The target was a bacterial RNA-binding protein, possibly a single domain of it.

Target sequence: MRTVSRMDYQPGCLARSLAGHDKGQYYVILSVDGERALLADGRTRTQGHPKRKNIRHIQVVKNCLVREFPVSDEELYARLKSFVECISGVGER

Starting nanobody, numbered sequentially along its chain: QVQLVESGGGSVQAGGSLRLSCAASGKGLDNYLFGWFRQAPGKEREGVAALWASNGVKYYADSVKGRFTVSLDNAKNTVYLQMNSLKPEDTALYYCAAVNRQVANNLSPSNYDYWGQGTQVTVSA

In silico complex, binder last:
Amino acid sequence: MRTVSRMDYQPGCLARSLAGHDKGQYYVILSVDGERALLADGRTRTQGHPKRKNIRHIQVVKNCLVREFPVSDEELYARLKSFVECISGVGER
Amino acid sequence: QVQLVESGGGSVQAGGSLRLSCAASGKGLDNYLFGWFRQAPGKEREGVAALWASNGVKYYADSVKGRFTVSLDNAKNTVYLQMNSLKPEDTALYYCAAVNRQVANNLSPSNYDYWGQGTQVTVSA
């Protein structure tokens, strides 16, 4: 059985990298196969050129950031940036 | 562990609408990915739409986005496919499928473990 260990790592969720050169970076989960997640931010890592990470190296921060696919990379980035700025207080004005 | 029964197929003229239903039974249904697939004669089975029961995230093939809507009625354990603005190229045998694990491609038939027997949709010009 190829069942993933946790249902929290679902497509559409916002995740933060916990390890590696991109530690602290945010992505939207595009898919999960086994323990490998495909991640995109719509800018540096587009949906056509996603980053792959083990789910143990990411943390889900928000469910359902993207509720329907397909979505453009521009829209994906806009939603990601808006939410991240909201939770960090950087976009407060 | 999951049984799936489709209904709602039929014949309709182009531009018309149909609503397919997939009655699901089993345990832990809120942990499942449900998908709608279709197969036209001479073609491979292709993904149409999918929905995660747990958080409601939906997927659509490019060919149907904006015309079809997938949804779930939790009280009835029934997944729906509302098909609007139907075209002759939508003619196919439509299947409901389910899997209780995350997969890389939510619209790939090979990633689904449980299947219904299908319901025919015929769209005439």
């Amino acid at each position: 059985m190829r069942t993933v260990s946790r249902m929290d790592y679902q497509p559409g969720c916002l995740a933060r990298s916990l390890a590696g050169h991109d530690k602290g970076q945010y992505y939207v989960i595009l898919s999960v196969d086994g323990e490998r997640a495909l991640l995109a931010d719509g800018r540096t890592r587009t949906q056509g050129h996603p980053k792959r990470k083990n789910i143990r190296h990411i943390q889900v921060v928000k469910n359902c950031l993207v509720r329907e696919f397909p979505v453009s990379d521009e829209e994906l980035y806009a939603r990601l940036k808006s939410f991240v700025e909201c939770i960090s207080g950087v976009g407060e004005r | 562990q999951v049984q799936l029964v489709e209904s709602g197929g039929g014949s309709v003229q182009a531009g018309g609408s149909l609503r397919l239903s997939c009655a699901a039974s089993g345990k832990g249904l809120d942990n499942y990915l449900f998908g709608w697939f279709r197969q036209a004669p001479g073609k491979e089975r292709e993904g149409v739409a999918a929905l995660w029961a747990s958080n409601g995230v939906k997927y659509y093939a490019d060919s149907v986005k904006g015309r079809f809507t997938v949804s779930l009625d939790n009280a009835k354990n029934t997944v729906y496919l509302q098909m609007n603005s139907l075209k002759p190229e939508d003619t196919a045998l439509y299947y409901c499928a389910a899997v209780n694990r995350q997969v890389a491609n939510n619209l790939s038939p090979s990633n689904y473990d449980y299947w219904g027997q299908g319901t025919q949709v015929t769209v005439s010009a």

All structures and outcomes here were computed predictions, and none was measured in a laboratory.

## Trial 1: R101Y and A104P

For this binder, R101Y and A104P in CDR3 were predicted to help binding. Ala104 had only grazed the target's Ser31, whereas Pro104 rested against its Leu38, a suitable partner for a nonpolar ring. Neither arginine nor tyrosine at 101 held a steady contact. Proline thus offered the more visible explanation, though it was not tested alone. The variant became the current lead.

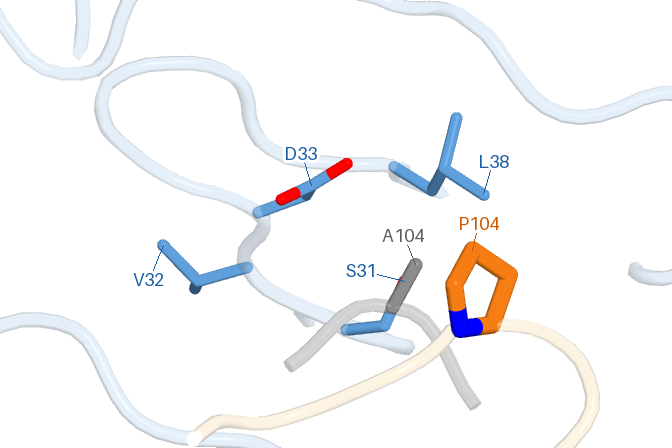
A104P beside target Ser31, Val32, Asp33 and Leu38, with the old side chain gray, the new one orange and the target's residues blue. Each close-up shows one of several predicted models, with close polar atoms joined by dashes; the text goes by what most predictions agree on, which may be fewer bonds.

## Trial 2: K58R and Y59F

Judged against the current lead, K58R and Y59F in CDR2 conferred improved predicted binding. Arg58 kept the backbone hydrogen bonds to the target's Arg67 and Phe69 and formed a salt bridge with its Glu68, despite lying near the like charge of Arg67. Phe59, lacking tyrosine's hydroxyl, added the target's Pro11 to an existing contact with Phe69. Charge pairing or nonpolar packing could have accounted for the gain, and both substitutions were carried forward.

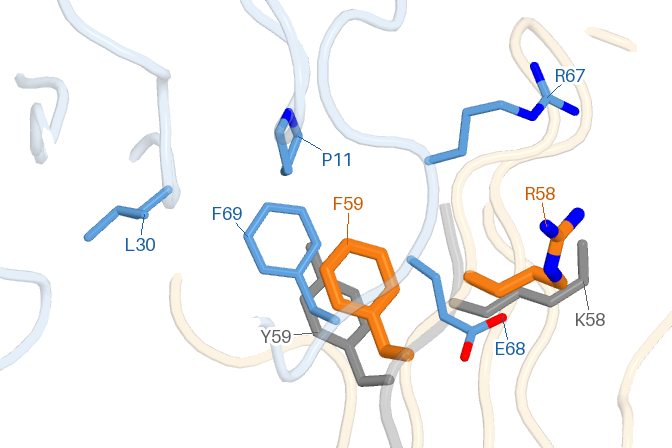
K58R and Y59F with target Pro11, Arg67, Glu68 and Phe69.

## Trial 3: S54N and F59L

The predicted effect of S54N and F59L on binding was strongly detrimental. In the current lead, Ser54 hydrogen-bonded to the target's Gln10, and Phe59 lay against its Pro11 and Phe69. The variant could not be placed reliably on the target, so its contacts were unknown. Losing the aromatic ring was one plausible cause.

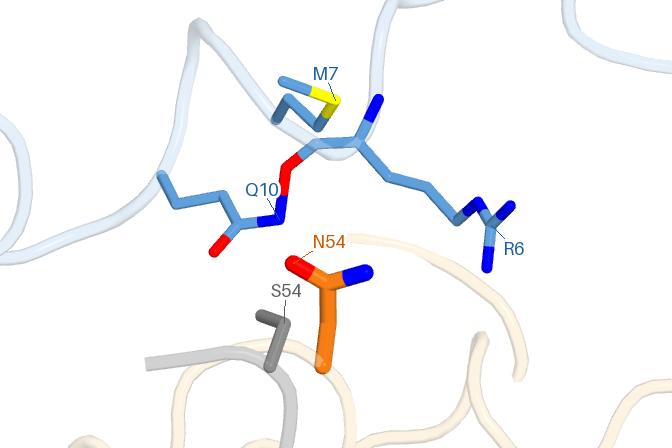
S54N near target Arg6, Met7 and Gln10.

## Trial 4: S54R and F59Y

It seemed that S54R and F59Y left predicted affinity about where it was. Arg54 leaned on the target's Gln10 in place of serine's hydrogen bond, and Tyr59 kept the target's Phe69 but lost Pro11. Meanwhile, the binder's Trp52 and Asn55 regained contacts in the Gln10–Pro11 loop, perhaps compensating. The current lead was retained.

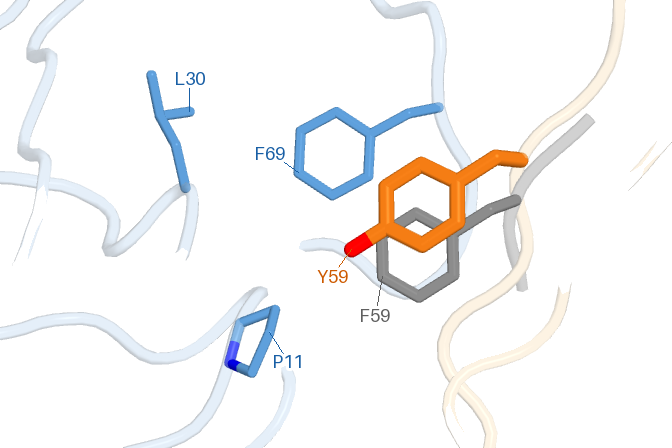
F59Y with target Pro11, Leu30 and Phe69.

## Trial 5: P104L and N106V

Compared with the current lead, the variant with P104L and N106V was predicted to bind more weakly. Pro104 by then sat against the target's Asp33, and Leu104 spread across Ser31, Val32 and Asp33. Val106 lost asparagine's faint touch on the target's Pro11. Broader contact at 104 was therefore not enough, possibly because removing proline loosened CDR3.

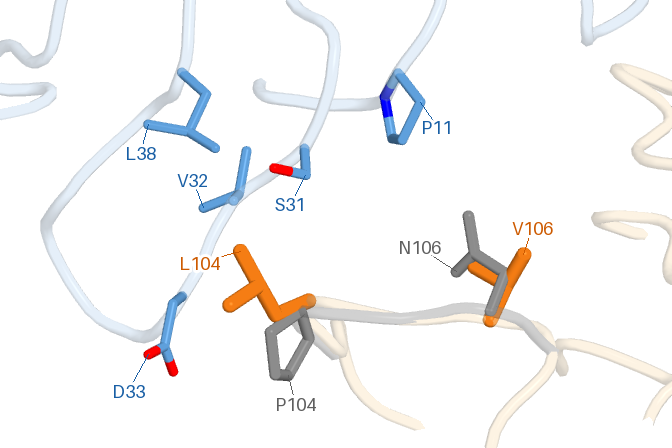
P104L and N106V near target Pro11, Ser31, Val32 and Asp33.

## Trial 6: P104H

For this binder, P104H was predicted to hinder binding. Proline's packing against the target's Asp33 gave way to glancing contacts with Ser31 and Asp33. With no other substitution present, this suggested that histidine sat poorly on the strand in this version of CDR3.

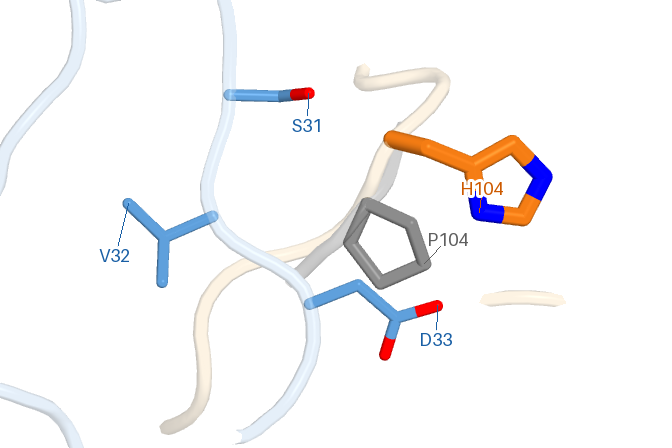
P104H beside target Ser31, Val32 and Asp33.

## Trial 7: R58Y, Y101I and Q102I

Judged against the current lead, R58Y, Y101I and Q102I conferred greatly diminished predicted binding. No dependable model of the complex emerged. Tyr101 had merely brushed the target's Met7, but Arg58 had paired with Glu68, and Gln102 had hydrogen-bonded to the Arg6 backbone while touching Gln10 and Val32. The new side chains could supply neither the charge nor the amide, which may have mattered.

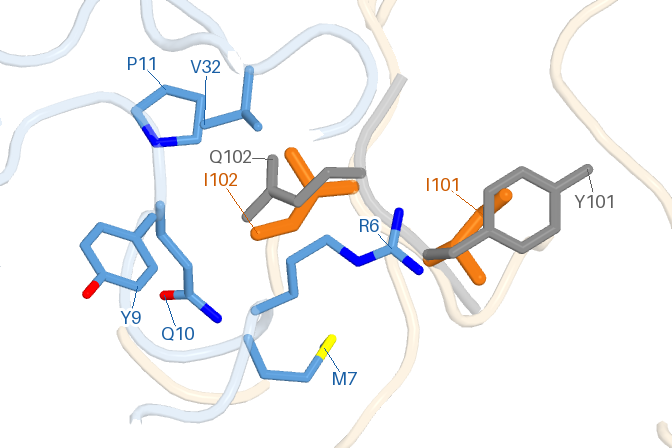
Q102I and Y101I near target Arg6, Met7, Gln10 and Val32.

## Trial 8: N31F and Y101F

The computed effect of N31F in CDR1 and Y101F in CDR3 was strongly detrimental. The binder's Asn31 and Tyr101 had each only skimmed the target's Met7, and the variant's position on the target was uncertain. Such light contacts did not explain so large a drop.

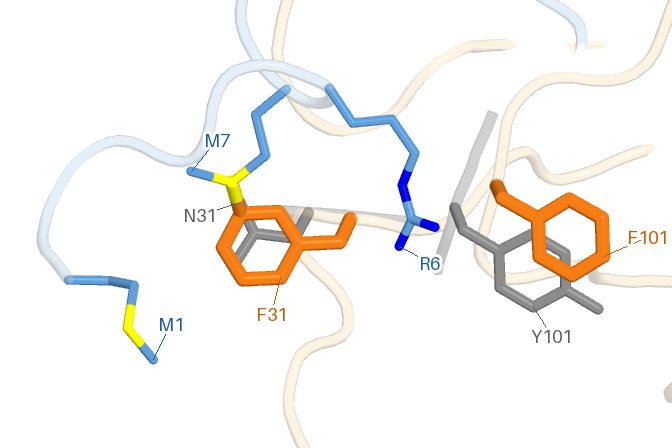
N31F and Y101F near target Met1, Arg6 and Met7.

## Trial 9: G56Q and F59V

It appeared that G56Q and F59V left predicted affinity far lower. Gln56, like glycine, hardly reached the target's Arg67. Val59 still met the target's Phe69 but no longer Pro11, and the binder's Gln102 lost its bond to the Arg6 backbone. Tyr59 had lost the same contacts without a net penalty, so the cause more likely lay in valine's smaller surface or in giving up glycine's backbone freedom.

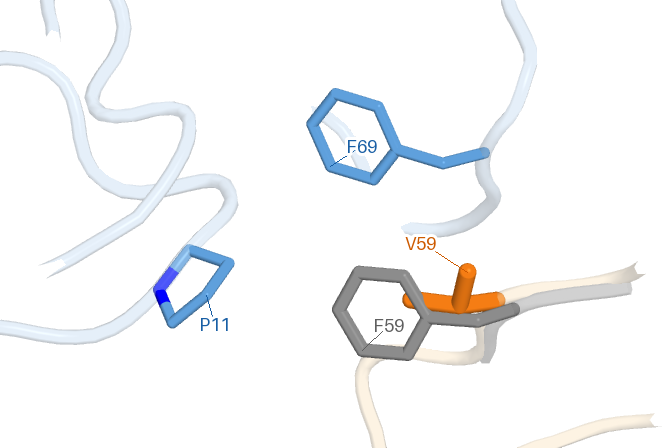
F59V with target Pro11 and Phe69.

## Trial 10: V57I and R58G

Set beside the current lead, the variant with V57I and R58G was predicted to be far weaker. Val57 had nestled against the target's Arg67 and Phe69, whose backbone also paired with that of Arg58. The variant had no trustworthy binding mode. Glycine may have made this paired segment too flexible, or isoleucine may have crowded it.

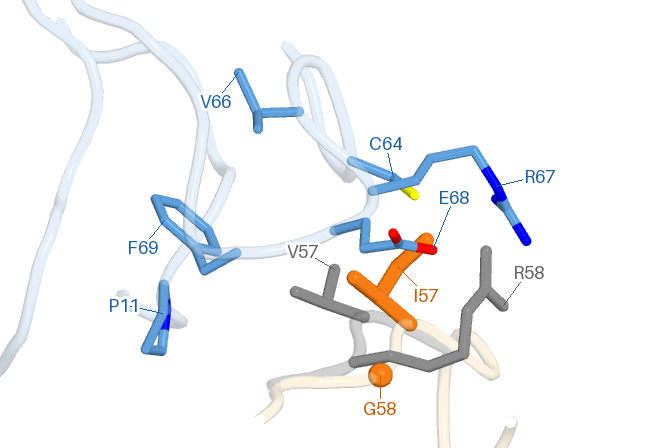
V57I and R58G, laid onto the earlier design's pose, with target Arg67, Glu68 and Phe69.

## Trial 11: G56E and Q102L

For this binder, G56E and Q102L were predicted to hinder binding. Glu56 stayed at the fringe of the target's Arg67 and formed no salt bridge. Leu102 settled against the target's Pro11, giving up glutamine's hydrogen bond to the Arg6 backbone and its contacts with Gln10 and Val32. As in trial 7, an amide may have suited this site better than a hydrocarbon.

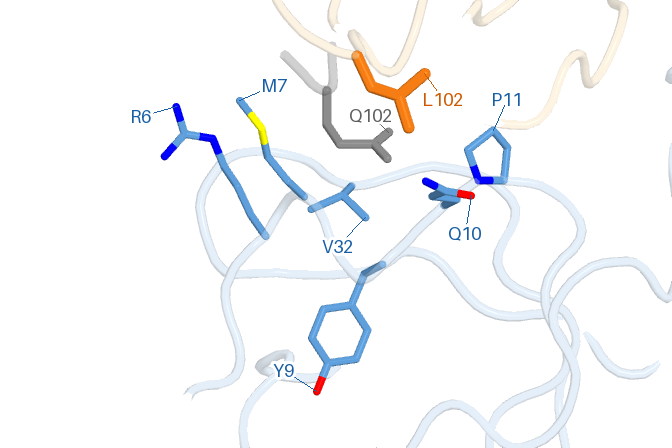
Q102L among target Arg6, Gln10, Pro11 and Val32.

## Trial 12: N31I and R58Y

Judged against the current lead, N31I and R58Y conferred diminished predicted binding. The binder's Ile31 made fuller contact with the target's Met7. Tyr58 preserved the backbone pairing and lay against the target's Glu68, but could not complement its charge. The binder's Gln102 also lost its bond to the Arg6 backbone. These losses may have outweighed the added packing.

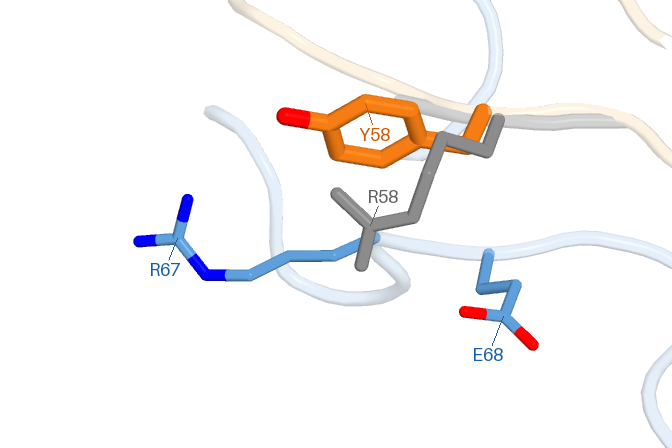
R58Y beside target Arg67 and Glu68.

## Trial 13: S54R, R58G and P104R

The modelled effect of S54R, R58G and P104R on binding was strongly detrimental. The substitutions removed side chains that had engaged the target's Gln10, Glu68 and Asp33, respectively, and no convincing complex was found. Arg54 had been tolerated in trial 4, so suspicion fell more on Gly58, shared with trial 10, or on Arg104.

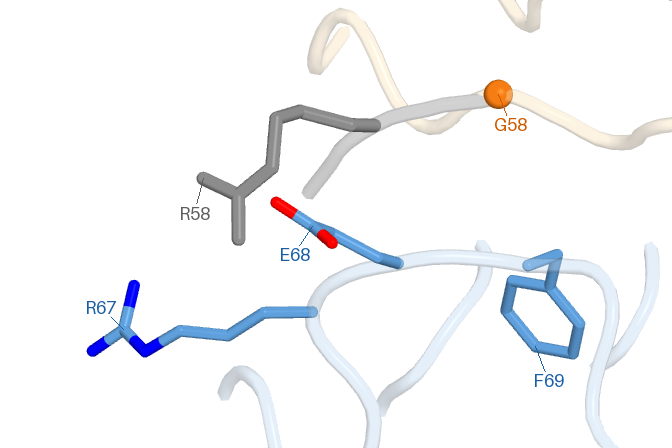
R58G near target Arg67, Glu68 and Phe69.

## Trial 14: Y101R

It seemed that Y101R, which restored the starting residue, left predicted affinity higher. Tyr101 had grazed the target's Met7, and Arg101 made no lasting contact, so the contacts did not explain the gain. The result did hint that Pro104 had driven the improvement in trial 1. This variant became the current lead.

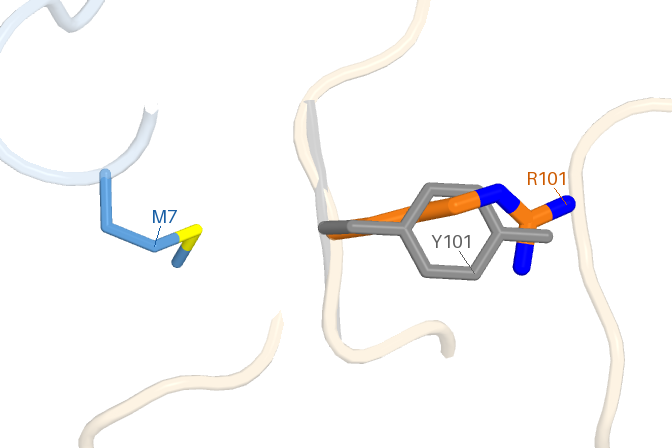
Y101R near target Met7.

## Trial 15: G56D, F59R and P104H

Against the current lead, the variant with G56D, F59R and P104H was predicted to be much weaker. His104 hydrogen-bonded to the target's Ser31 and reached Leu38, but Asp56 scarcely met Arg67, and Arg59 kept Phe69 while losing Pro11. A charge on that nonpolar patch, or the loss of Gly56, may have outweighed histidine's new contacts.

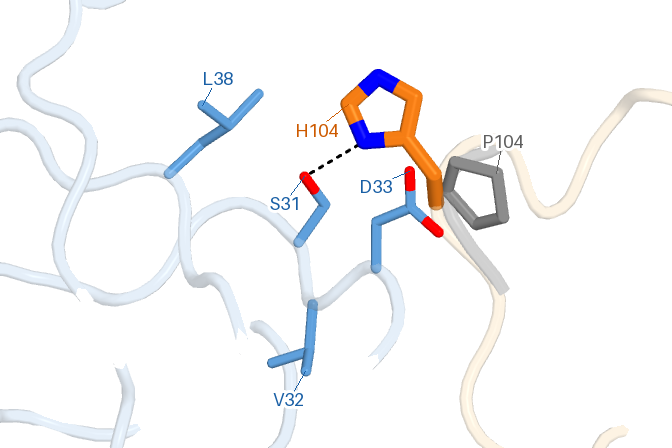
P104H with target Ser31, Val32, Asp33 and Leu38.

## Trial 16: R58K and P104H

For this binder, R58K and P104H were predicted to hinder binding. Lys58 kept the backbone pairing and rested on the target's Glu68, with which Arg58 no longer formed a salt bridge in the current lead. His104 touched the target's Asp33 and Leu38 without a hydrogen bond, and the binder's Trp52 lost contact with Met7. The outcome echoed that of P104H alone.

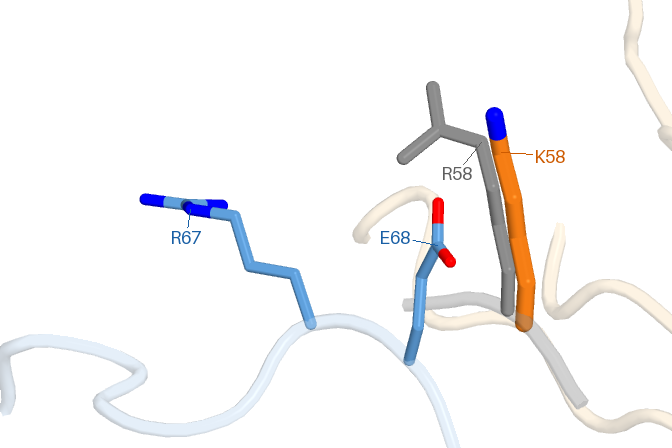
R58K beside target Arg67 and Glu68.

## Trial 17: R58K, P104H and N106F

Judged against the current lead, R58K, P104H and N106F conferred improved predicted binding. Lys58 behaved as before, but Phe106 lay against the target's Pro11 and Ser31, where asparagine had only brushed Pro11. His104 hydrogen-bonded to Ser31 and also covered Val32, Asp33 and Leu38, while the binder's Val103 paired its backbone with that of Val32.

Only N106F separated this variant from trial 16, so it accounted for the reversal. A larger, more hydrophobic residue at 106 may have helped seat CDR3 along the target's strand. All three substitutions were carried forward.

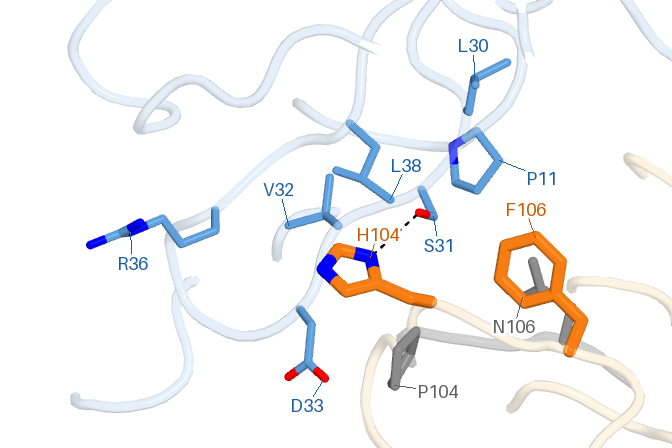
P104H and N106F with target Pro11, Ser31, Val32, Asp33 and Leu38.

## Trial 18: S54H and F106Y

The predicted effect of S54H and F106Y on binding was favorable. Tyr106 kept the ring's contacts and added a hydrogen bond to the backbone of the target's Leu30. His54 stacked against the target's Gln10 without serine's hydrogen bond, while the binder's Trp52 gained one to that glutamine. Either substitution could have contributed, and both entered the current lead.

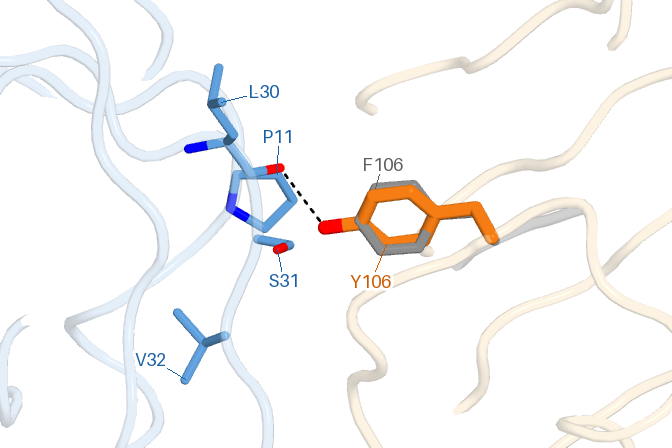
F106Y with target Pro11, Leu30, Ser31 and Val32.

## Trial 19: Y106L

It appeared that Y106L left predicted affinity roughly unchanged. Leu106 lost the target's Pro11 and the bond to Leu30, and only skimmed Ser31. However, the binder's His104 gained a backbone hydrogen bond with Asp33, and its Tyr60 met Glu68, possibly offsetting the losses. An aromatic ring at 106 thus seemed dispensable. The current lead was retained.

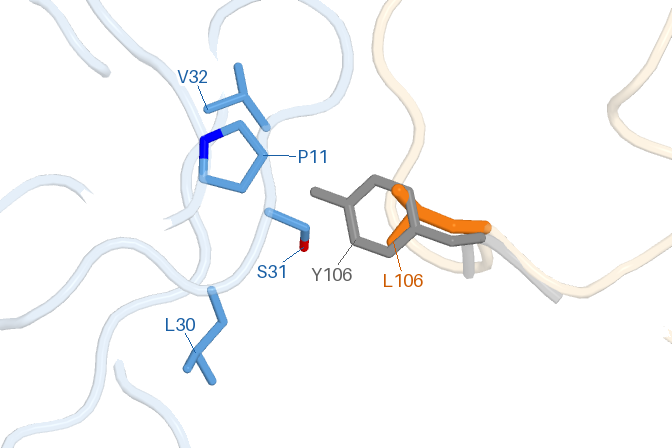
Y106L with target Pro11, Leu30, Ser31 and Val32.

## The final design and the target's preferences

The best design came from trial 18 and differed from the start by S54H, Y59F, A104H and N106Y. It was predicted to bind far better than the starting nanobody, with a confidently modelled interface.

Final sequence: QVQLVESGGGSVQAGGSLRLSCAASGKGLDNYLFGWFRQAPGKEREGVAALWAHNGVKFYADSVKGRFTVSLDNAKNTVYLQMNSLKPEDTALYYCAAVNRQVHNYLSPSNYDYWGQGTQVTVSA

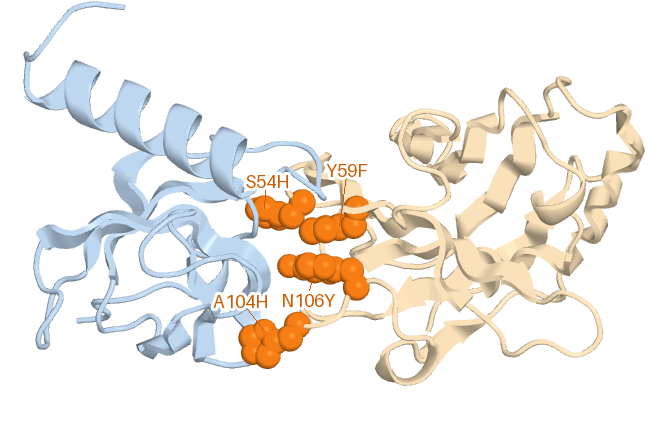
The whole final complex, with the target pale blue, the binder pale orange and the side chains that differ from the start as orange spheres.

The predictions favored a binder whose Lys58 and framework Tyr60 paired their backbones with the target's Arg67–Phe69 stretch, with framework Lys65 holding Pro70. They favored lysine or arginine at 58, next to the target's Glu68, and valine at 57 with an aromatic residue at 59 over the Pro11–Phe69 patch. The binder's Trp52, His54 and Asn55 engaged the Gln10–Pro11 loop, and position 54 accepted varied polar side chains.

In CDR3, the predictions favored arginine over tyrosine at 101, glutamine at 102 to reach the target's backbone, and Val103 paired with the target's Val32. Proline suited 104 while 106 was asparagine. Histidine, facing the target's Ser31, appeared in improved designs only alongside a bulky residue at 106, where phenylalanine, tyrosine and leucine all served.

The predictions argued against replacing Gly56, and against glycine or tyrosine at 58, nonaromatic residues at 59, and hydrophobic residues at 102 or the binder's position 31. Those substitutions were only tested in combinations, so their individual costs remained uncertain.